# Reading a Helical Interface, One Swap at a Time

The target is a YHS domain-containing protein from Microbulbifer, and the sequence shown may be only one domain of it. The binder is a 76-residue minibinder.

Target sequence: MTRSLLGATWDPVCGEMVPEGAHSWTHRHIKYSFCSDHCRERFQRWPHLYVGEATFGLAEGQLGTSVPKSHTIVLAEAPSAEEALHLSEALAALKGVDEVRFDGERALVHYDLMQVSLADIEKAIITEAGGLRQRISDRVERALIHYSEECELDNLSHLAAHYRP

Starting binder sequence: QDEDEELEELIEELRELIERNGNPRQRRRARRFIDFIEALANGGGRSSRASRRFILRVLRLFLEHQQQRLAHSRRR

Predicted complex (target, then binder):
């Protein structure tokens, strides 16, 4: 059995040190470990964002790379000051979320698309609060952003796969 | 109705554009998006006429944007 210090490795998505084998996934014959199912799933969808095209092992490719995003999420009801503080703390604890500010029912979120998507933040808000505003315009706008973010991640992954020193 | 018919035609045009362009992953993502928008337009309790008009405007802009993007990509 590997000891935790000798049996630890880096999550290629978020950079956290994790026990070897945690939430694991094999890509091109290399077993990668992750801090969570979230990081593993992002790696499964966009491996070239996080590891190089070489057939063997981690690339340095994602060190320092960020894709900053800023969007407003509209909640079904405005949280109280206490609820807003709790929500802000809970959301900022998500990897990739840099800041959350509330103005009534509007939550301004700043995040790094390399770590988290708007859809992920929306899910967390739904879990921690009463839900999102569900006007048709809200639902369409969120769908457009989700689509756009997936397109952007695909493009970045494709460029990384073909961009070599 | 005229708006319902126009929406169907626009969705069909978008689907044709998507199927002629991109790789399989891009086509699947675009199909999922269009299916979702179509479901919103037709909604479980039937979306309002105003909602369908809003969706129609959004899809027209989306189509124009996609056509411009594809024209730029193919020339580069």
């Amino acid at each position: 059995m590997t000891r935790s210090l000798l049996g630890a490795t880096w999550d290629p998505v978020c950079g956290e040190m994790v026990p070897e084998g945690a939430h694991s996934w094999t890509h091109r014959h290399i077993k990668y470990s992750f801090c969570s199912d979230h990081c593993r799933e992002r790696f499964q969808r966009w491996p070239h964002l996080y590891v190089g095209e070489a057939t063997f092992g981690l690339a340095e490719g994602q060190l320092g790379t960020s894709v900053p995003k800023s969007h407003t999420i509209v909640l079904a009801e405005a949280p109280s000051a206490e609820e807003a503080l709790h929500l802000s703390e809970a959301l900022a604890a998500l990897k990739g979320v840099d800041e959350v500010r509330f103005d009534g029912e509007r939550a301004l979120v700043h995040y790094d698309l390399m770590q988290v998507s708007l859809a992920d933040i929306e899910k967390a808000i739904i879990t921690e609060a009463g839900g999102l505003r569900q006007r048709i315009s809200d639902r369409v706008e969120r769908a457009l952003i989700h689509y756009s973010e997936e397109c952007e991640l695909d493009n970045l992954s494709h460029l990384a796969a073909h961009y070599r020193p | 109705q005229d708006e319902d018919e126009e929406l169907e035609e626009l969705i069909e045009e978008l689907r044709e554009l998507i199927e002629r362009n991109g790789n399989p992953r891009q086509r699947r993502r675009a199909r999922r998006f269009i299916d979702f928008i179509e479901a919103l337009a037709n909604g479980g309790g039937r979306s309002s006429r105003a909602s369908r008009r809003f969706i129609l405007r959004v899809l027209r802009l989306f189509l124009e944007h996609q056509q411009q993007r594809l024209a730029h990509s193919r020339r580069r």

## The site and the starting interface

The binder meets the target mainly along one helical stretch, I136 to N155, with R45 and W46 beside it. This surface has two characters. Around I136, V140, A143 and L144 it is largely hydrophobic; toward E150 and D154 it is acidic, with Y147 between.

Two binder helices cover it. On helix 2, R25, R29 and R32 face the acidic end, while F33, F36, I37 and L40 lie along the hydrophobic part. Helix 3 adds S51, F54, I55, V58 and F62. Each step below makes one swap in the running best, which at first is the starting design. All structures and rankings here are computed, not measured, so real binding may behave differently.

## From the acidic end to V140

The first swap is R25M, on helix 2. It ranks about level with the starting design, which stays the running best. The binder's R25 forms a hydrogen bond to the backbone of the target's R45 and a salt bridge with D154. M25 gives up both but still rests against D154. Perhaps its long side chain keeps enough contact to offset the lost polar interactions.

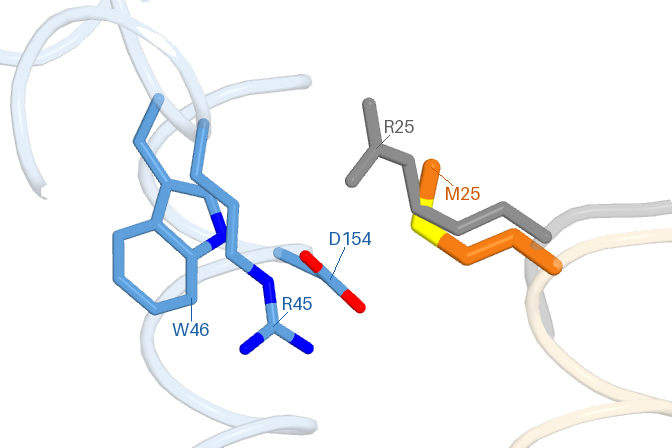
R25M, with the old side chain in gray, the new one in orange and target residues R45, W46 and D154 in blue. The close-ups each come from a single predicted structure, whose polar contacts are dashed; only those that persist from model to model count as bonds in the text.

Further along helix 2 comes I37M. It is superior by the score, so M37 is carried forward. Both side chains pack against the target's V140, so the swap keeps the contact rather than creating one. Methionine is longer and unbranched, and may fill the space beside V140 better, though the contacts alone don't prove it.

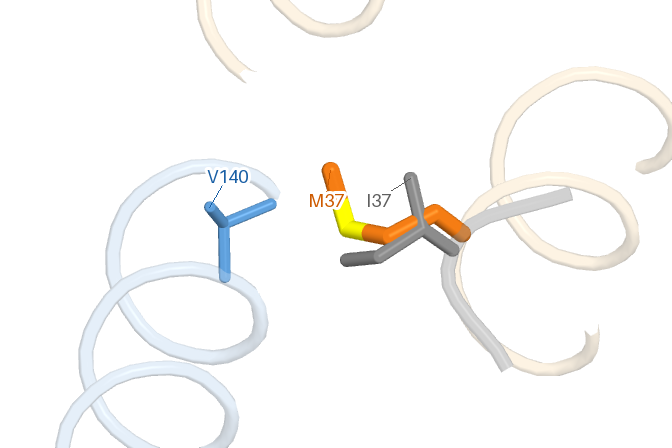
I37M beside the target's V140.

## Facing positions on helices 2 and 3

The next swap, I55V, is on helix 3. It ranks far worse than the running best and is dropped. Valine is only slightly smaller than isoleucine, and in this comparison neither holds a lasting contact with the target. Elsewhere, the binder's R25 no longer sits close to the like-charged R45, which should hardly hurt. The contacts leave this large loss unexplained.

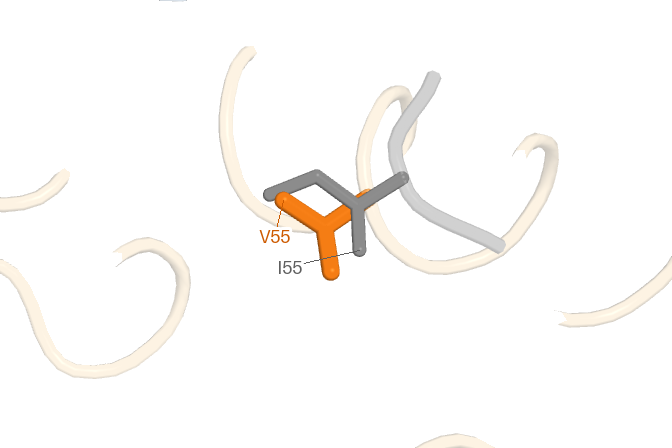
I55V on helix 3, where no target residue lies close enough to be drawn.

F36L returns to helix 2. By the score it is neither superior nor inferior in any clear way, and F36 stays. The phenylalanine packs on the target's R139 and A143; the leucine keeps only a light touch on A143, and V58 loses its contact with L144. Leucine is smaller but still hydrophobic, which may be why the change is tolerated.

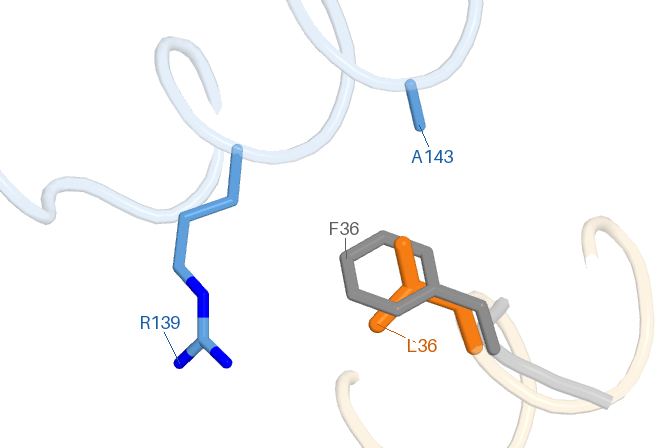
F36L near the target's R139 and A143.

## The acidic end and the binder's tail

R25I revisits the first position, now with M37 in place. It is predicted to weaken binding by a large margin, and R25 remains. As with methionine, the hydrogen bond to R45's backbone and the salt bridge with D154 disappear. This time the new side chain only grazes D154, even as R29 gains a salt bridge with E150. Isoleucine is shorter than methionine, so lost reach is a reasonable suspect.

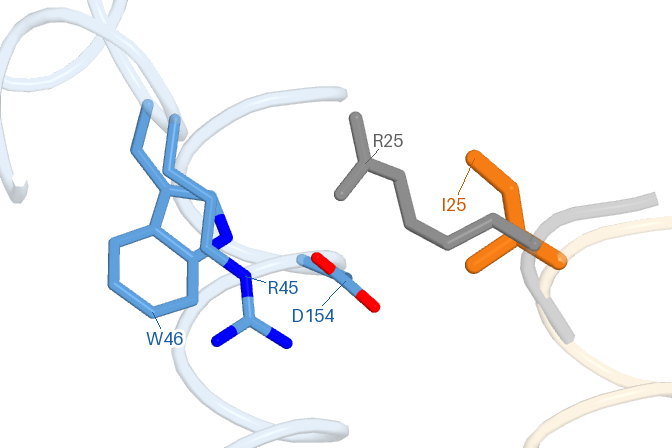
R25I near the target's R45, W46 and D154.

R76K changes the binder's final residue, in a loop. It ranks on a par with the running best, which is kept. Neither side chain makes a lasting contact with the target, and both carry a positive charge, so little about the interface should change.

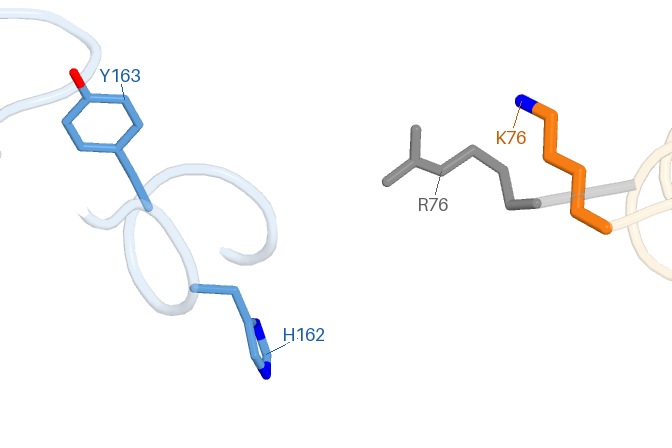
R76K at the end of the binder, near the target's H162 and Y163.

On helix 2, R29G replaces a long charged side chain with a single hydrogen. It is inferior by the score, and far so; R29 stays. The arginine packs on the target's Y147, E150 and C151 and forms a salt bridge with D154, whereas glycine has only a faint contact with Y147. The binder's N23 and Q26 gain hydrogen bonds to D154, and Q26 another to N155, but F33 loses its packing on Y147. The new polar contacts apparently don't replace what the arginine supplied.

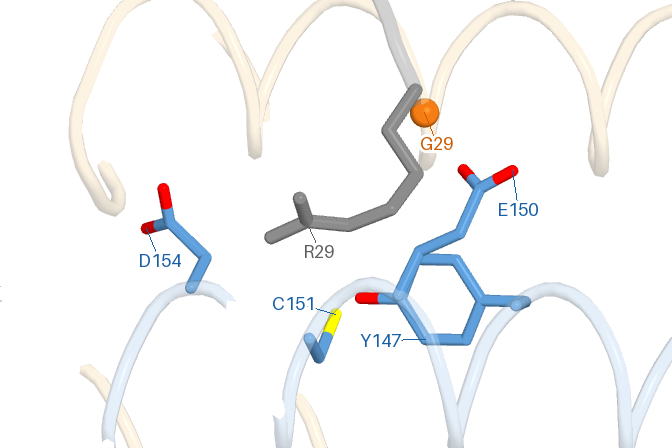
R29G near the target's Y147, E150, C151 and D154.

Q26A lies between those two arginines in the sequence. It is predicted to strengthen binding, and A26 joins M37 in the running best. Neither glutamine nor alanine holds a lasting contact with the target here, and V58 even loses its packing on L144. The interface offers no explanation for the gain.

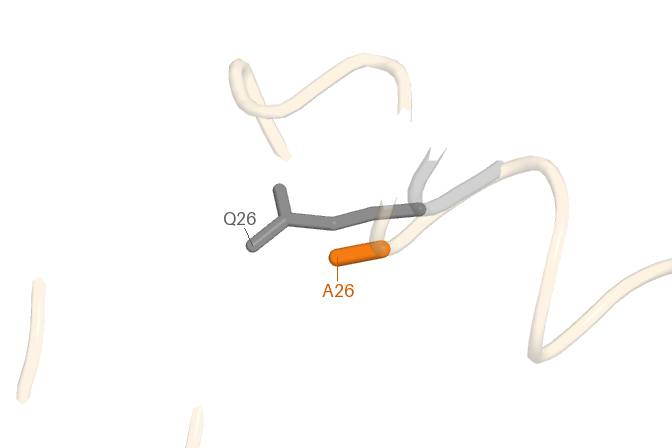
Q26A on helix 2, where no target residue lies close enough to be drawn.

## Helix 3, from I136 to Y147

F54T puts a small, polar side chain in place of an aromatic one. It ranks worse than the running best, so F54 is retained. The phenylalanine packs on the target's I136, S137 and V140, and threonine keeps none of those contacts. V58 regains its packing on L144, which evidently isn't enough. The likely cost is the lost hydrophobic bulk.

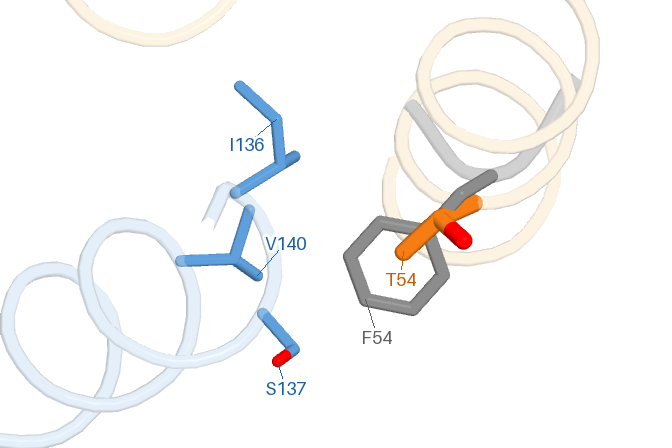
F54T near the target's I136, S137 and V140.

Farther along the helix is F62V. It is predicted to weaken binding severely, and F62 stays. The phenylalanine packs on the target's Y147; with valine, the modelled placement of the binder is too uncertain for its contacts to be read. Valine is smaller and not aromatic, so it may fill the space beside the tyrosine poorly.

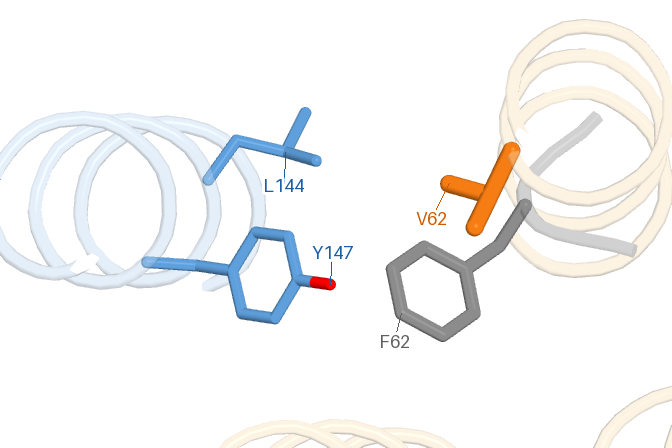
F62V near the target's L144 and Y147.

Next comes Q66V, close to the same tyrosine. By the score it matches the running best, which doesn't change. The glutamine makes a hydrogen bond to Y147, while valine holds no lasting contact with the target. On this evidence, that hydrogen bond contributes little to the ranking.

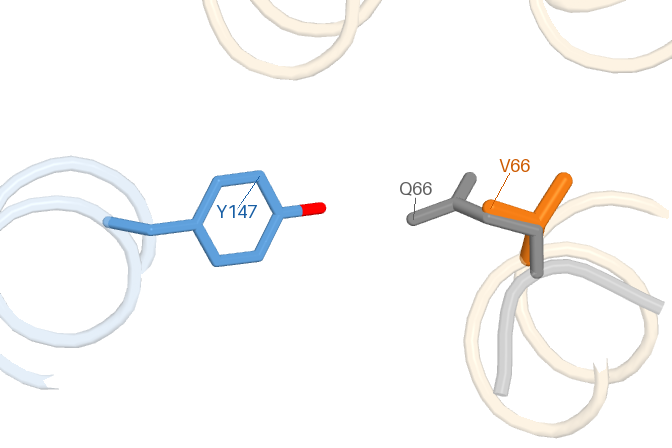
Q66V near the target's Y147.

## Around Y147 and its acidic neighbors

R29A tests position 29 again, this time leaving a small methyl group. It ranks worse, and the arginine is kept. Alanine still packs on Y147 and E150 but loses C151 and the salt bridge with D154. N23 gains a hydrogen bond to D154, and R25 is no longer crowded by the like-charged R45, yet neither change makes up the difference. Losing a positive charge beside an acidic residue is a plausible cause.

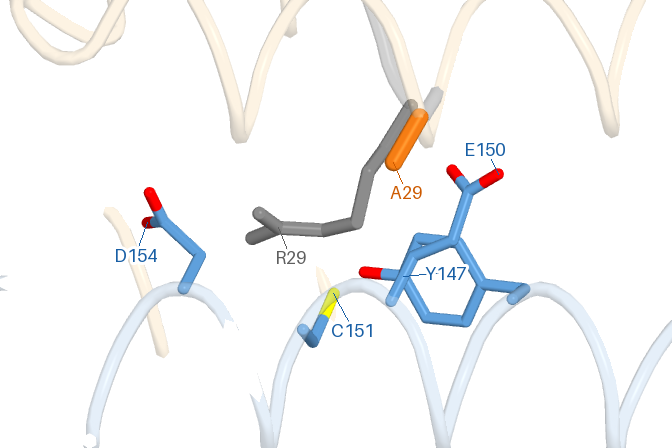
R29A near the target's Y147, E150, C151 and D154.

Q66D places a negative charge where valine has already been tried. It is inferior by a wide margin, and Q66 stays. The hydrogen bond to Y147 is lost, leaving only a slight touch. V58 gains packing on L144, while L40 loses its contact with I136. Since valine also loses the hydrogen bond without a clear penalty, the added negative charge is the likelier problem.

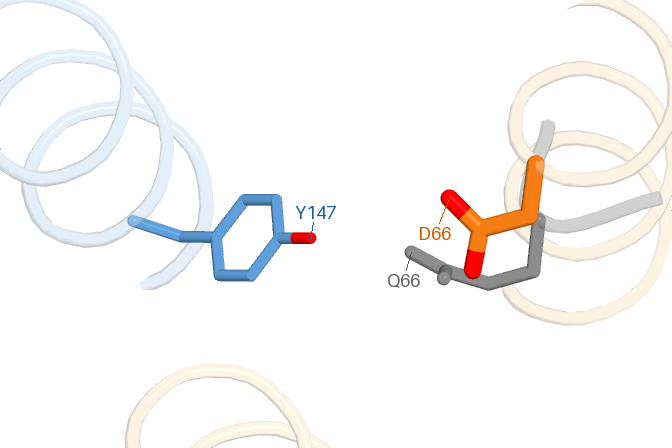
Q66D near the target's Y147.

## The hydrophobic stretch and its charged border

F36L appears once more, now with both M37 and A26 present. It again ranks about the same, and F36 remains. The contacts follow the earlier pattern: packing on R139 and A143 shrinks to a light touch on A143. A smaller hydrophobic side chain still seems acceptable here.

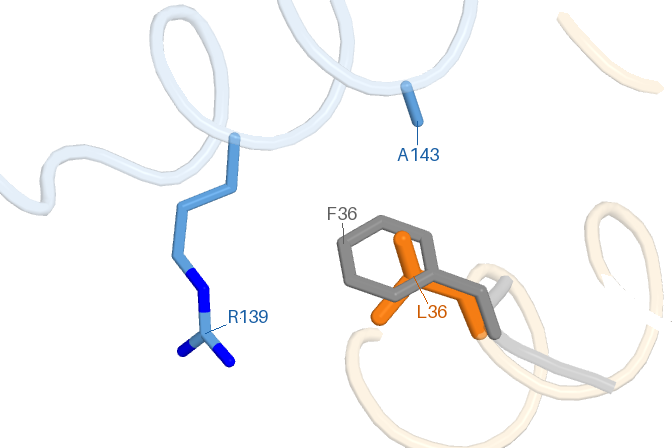
F36L, in the updated binder, near the target's R139 and A143.

F54V keeps position 54 hydrophobic but reduces its size. It is predicted to weaken binding, so the phenylalanine stays. Like threonine, valine loses the packing on I136, S137 and V140. Because a nonpolar replacement also falls short, size looks important here, not just polarity.

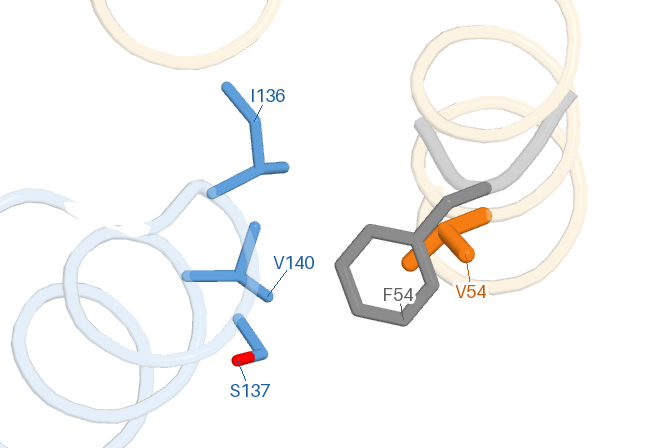
F54V near the target's I136, S137 and V140.

F36W goes the other way, toward a larger aromatic side chain. It ranks far worse, and F36 is retained. The model no longer places the binder with confidence, so the tryptophan's contacts can't be interpreted. Its extra bulk may be hard to accommodate where leucine is tolerated.

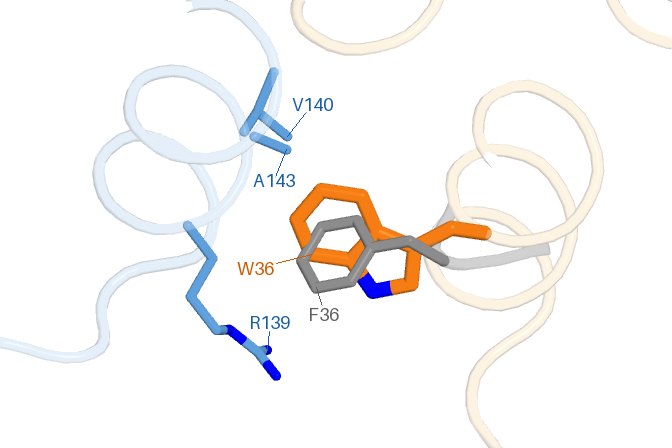
F36W near the target's R139, V140 and A143.

R29V offers a branched hydrophobic side chain at position 29. It is far inferior by the score, leaving R29 in place. Valine packs on Y147 and E150 but loses C151 and the salt bridge with D154. R69 gains a hydrogen bond to Y147, and R25 is no longer close to R45. As with glycine and alanine, the missing positive charge is a consistent explanation.

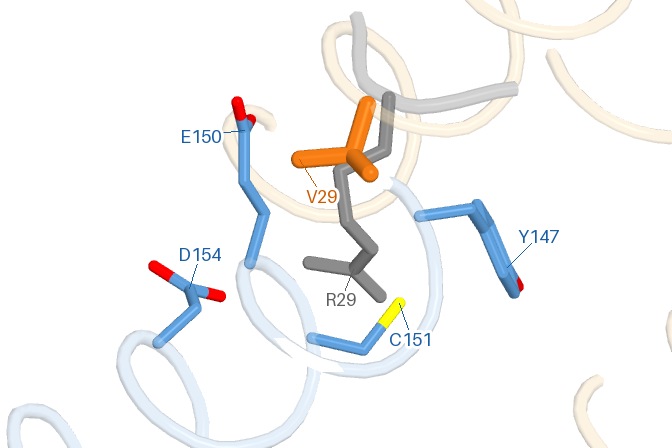
R29V near the target's Y147, E150, C151 and D154.

The overall best design therefore carries I37M/Q26A, and it ranks far better than the starting design.

Final binder sequence: QDEDEELEELIEELRELIERNGNPRARRRARRFIDFMEALANGGGRSSRASRRFILRVLRLFLEHQQQRLAHSRRR

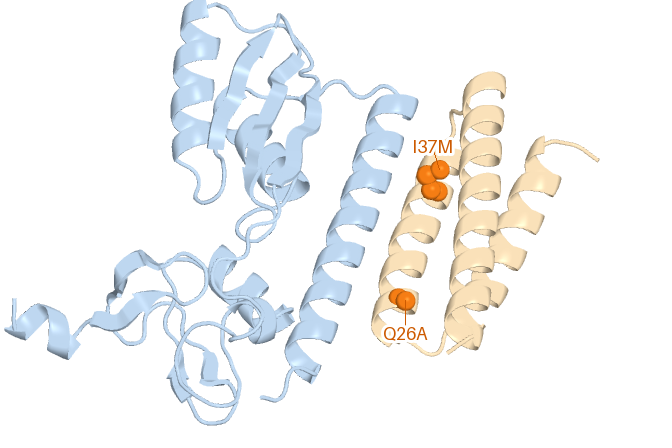
The whole final complex, with the target in pale blue, the binder in pale orange and the side chains changed from the start as orange spheres.

## What this target wants from a binder

At the acidic end, the predictions favor a positive charge at position 29, beside D154: glycine, alanine and valine all rank lower. Position 25 is more permissive. Methionine holds level in the starting design, but the shorter isoleucine does badly in a later one, so reach seems to matter more than charge alone.

Along the hydrophobic stretch, the predictions favor phenylalanine at 54, against I136, S137 and V140, and at 62, against Y147. Smaller replacements lose ground at both. Position 36 accepts phenylalanine or leucine, but tryptophan is best avoided. Methionine is preferred over isoleucine at 37, next to V140, while isoleucine is preferred over valine at 55, for reasons the contacts don't show.

Near Y147, position 66 tolerates glutamine or valine but not the negatively charged aspartate. Alanine at 26 helps without touching the target, a reminder that contacts don't account for every predicted gain. R32, F33, L40, S51, V58 and H65 also meet the target in the final model, but no swap tests them, so their importance remains open.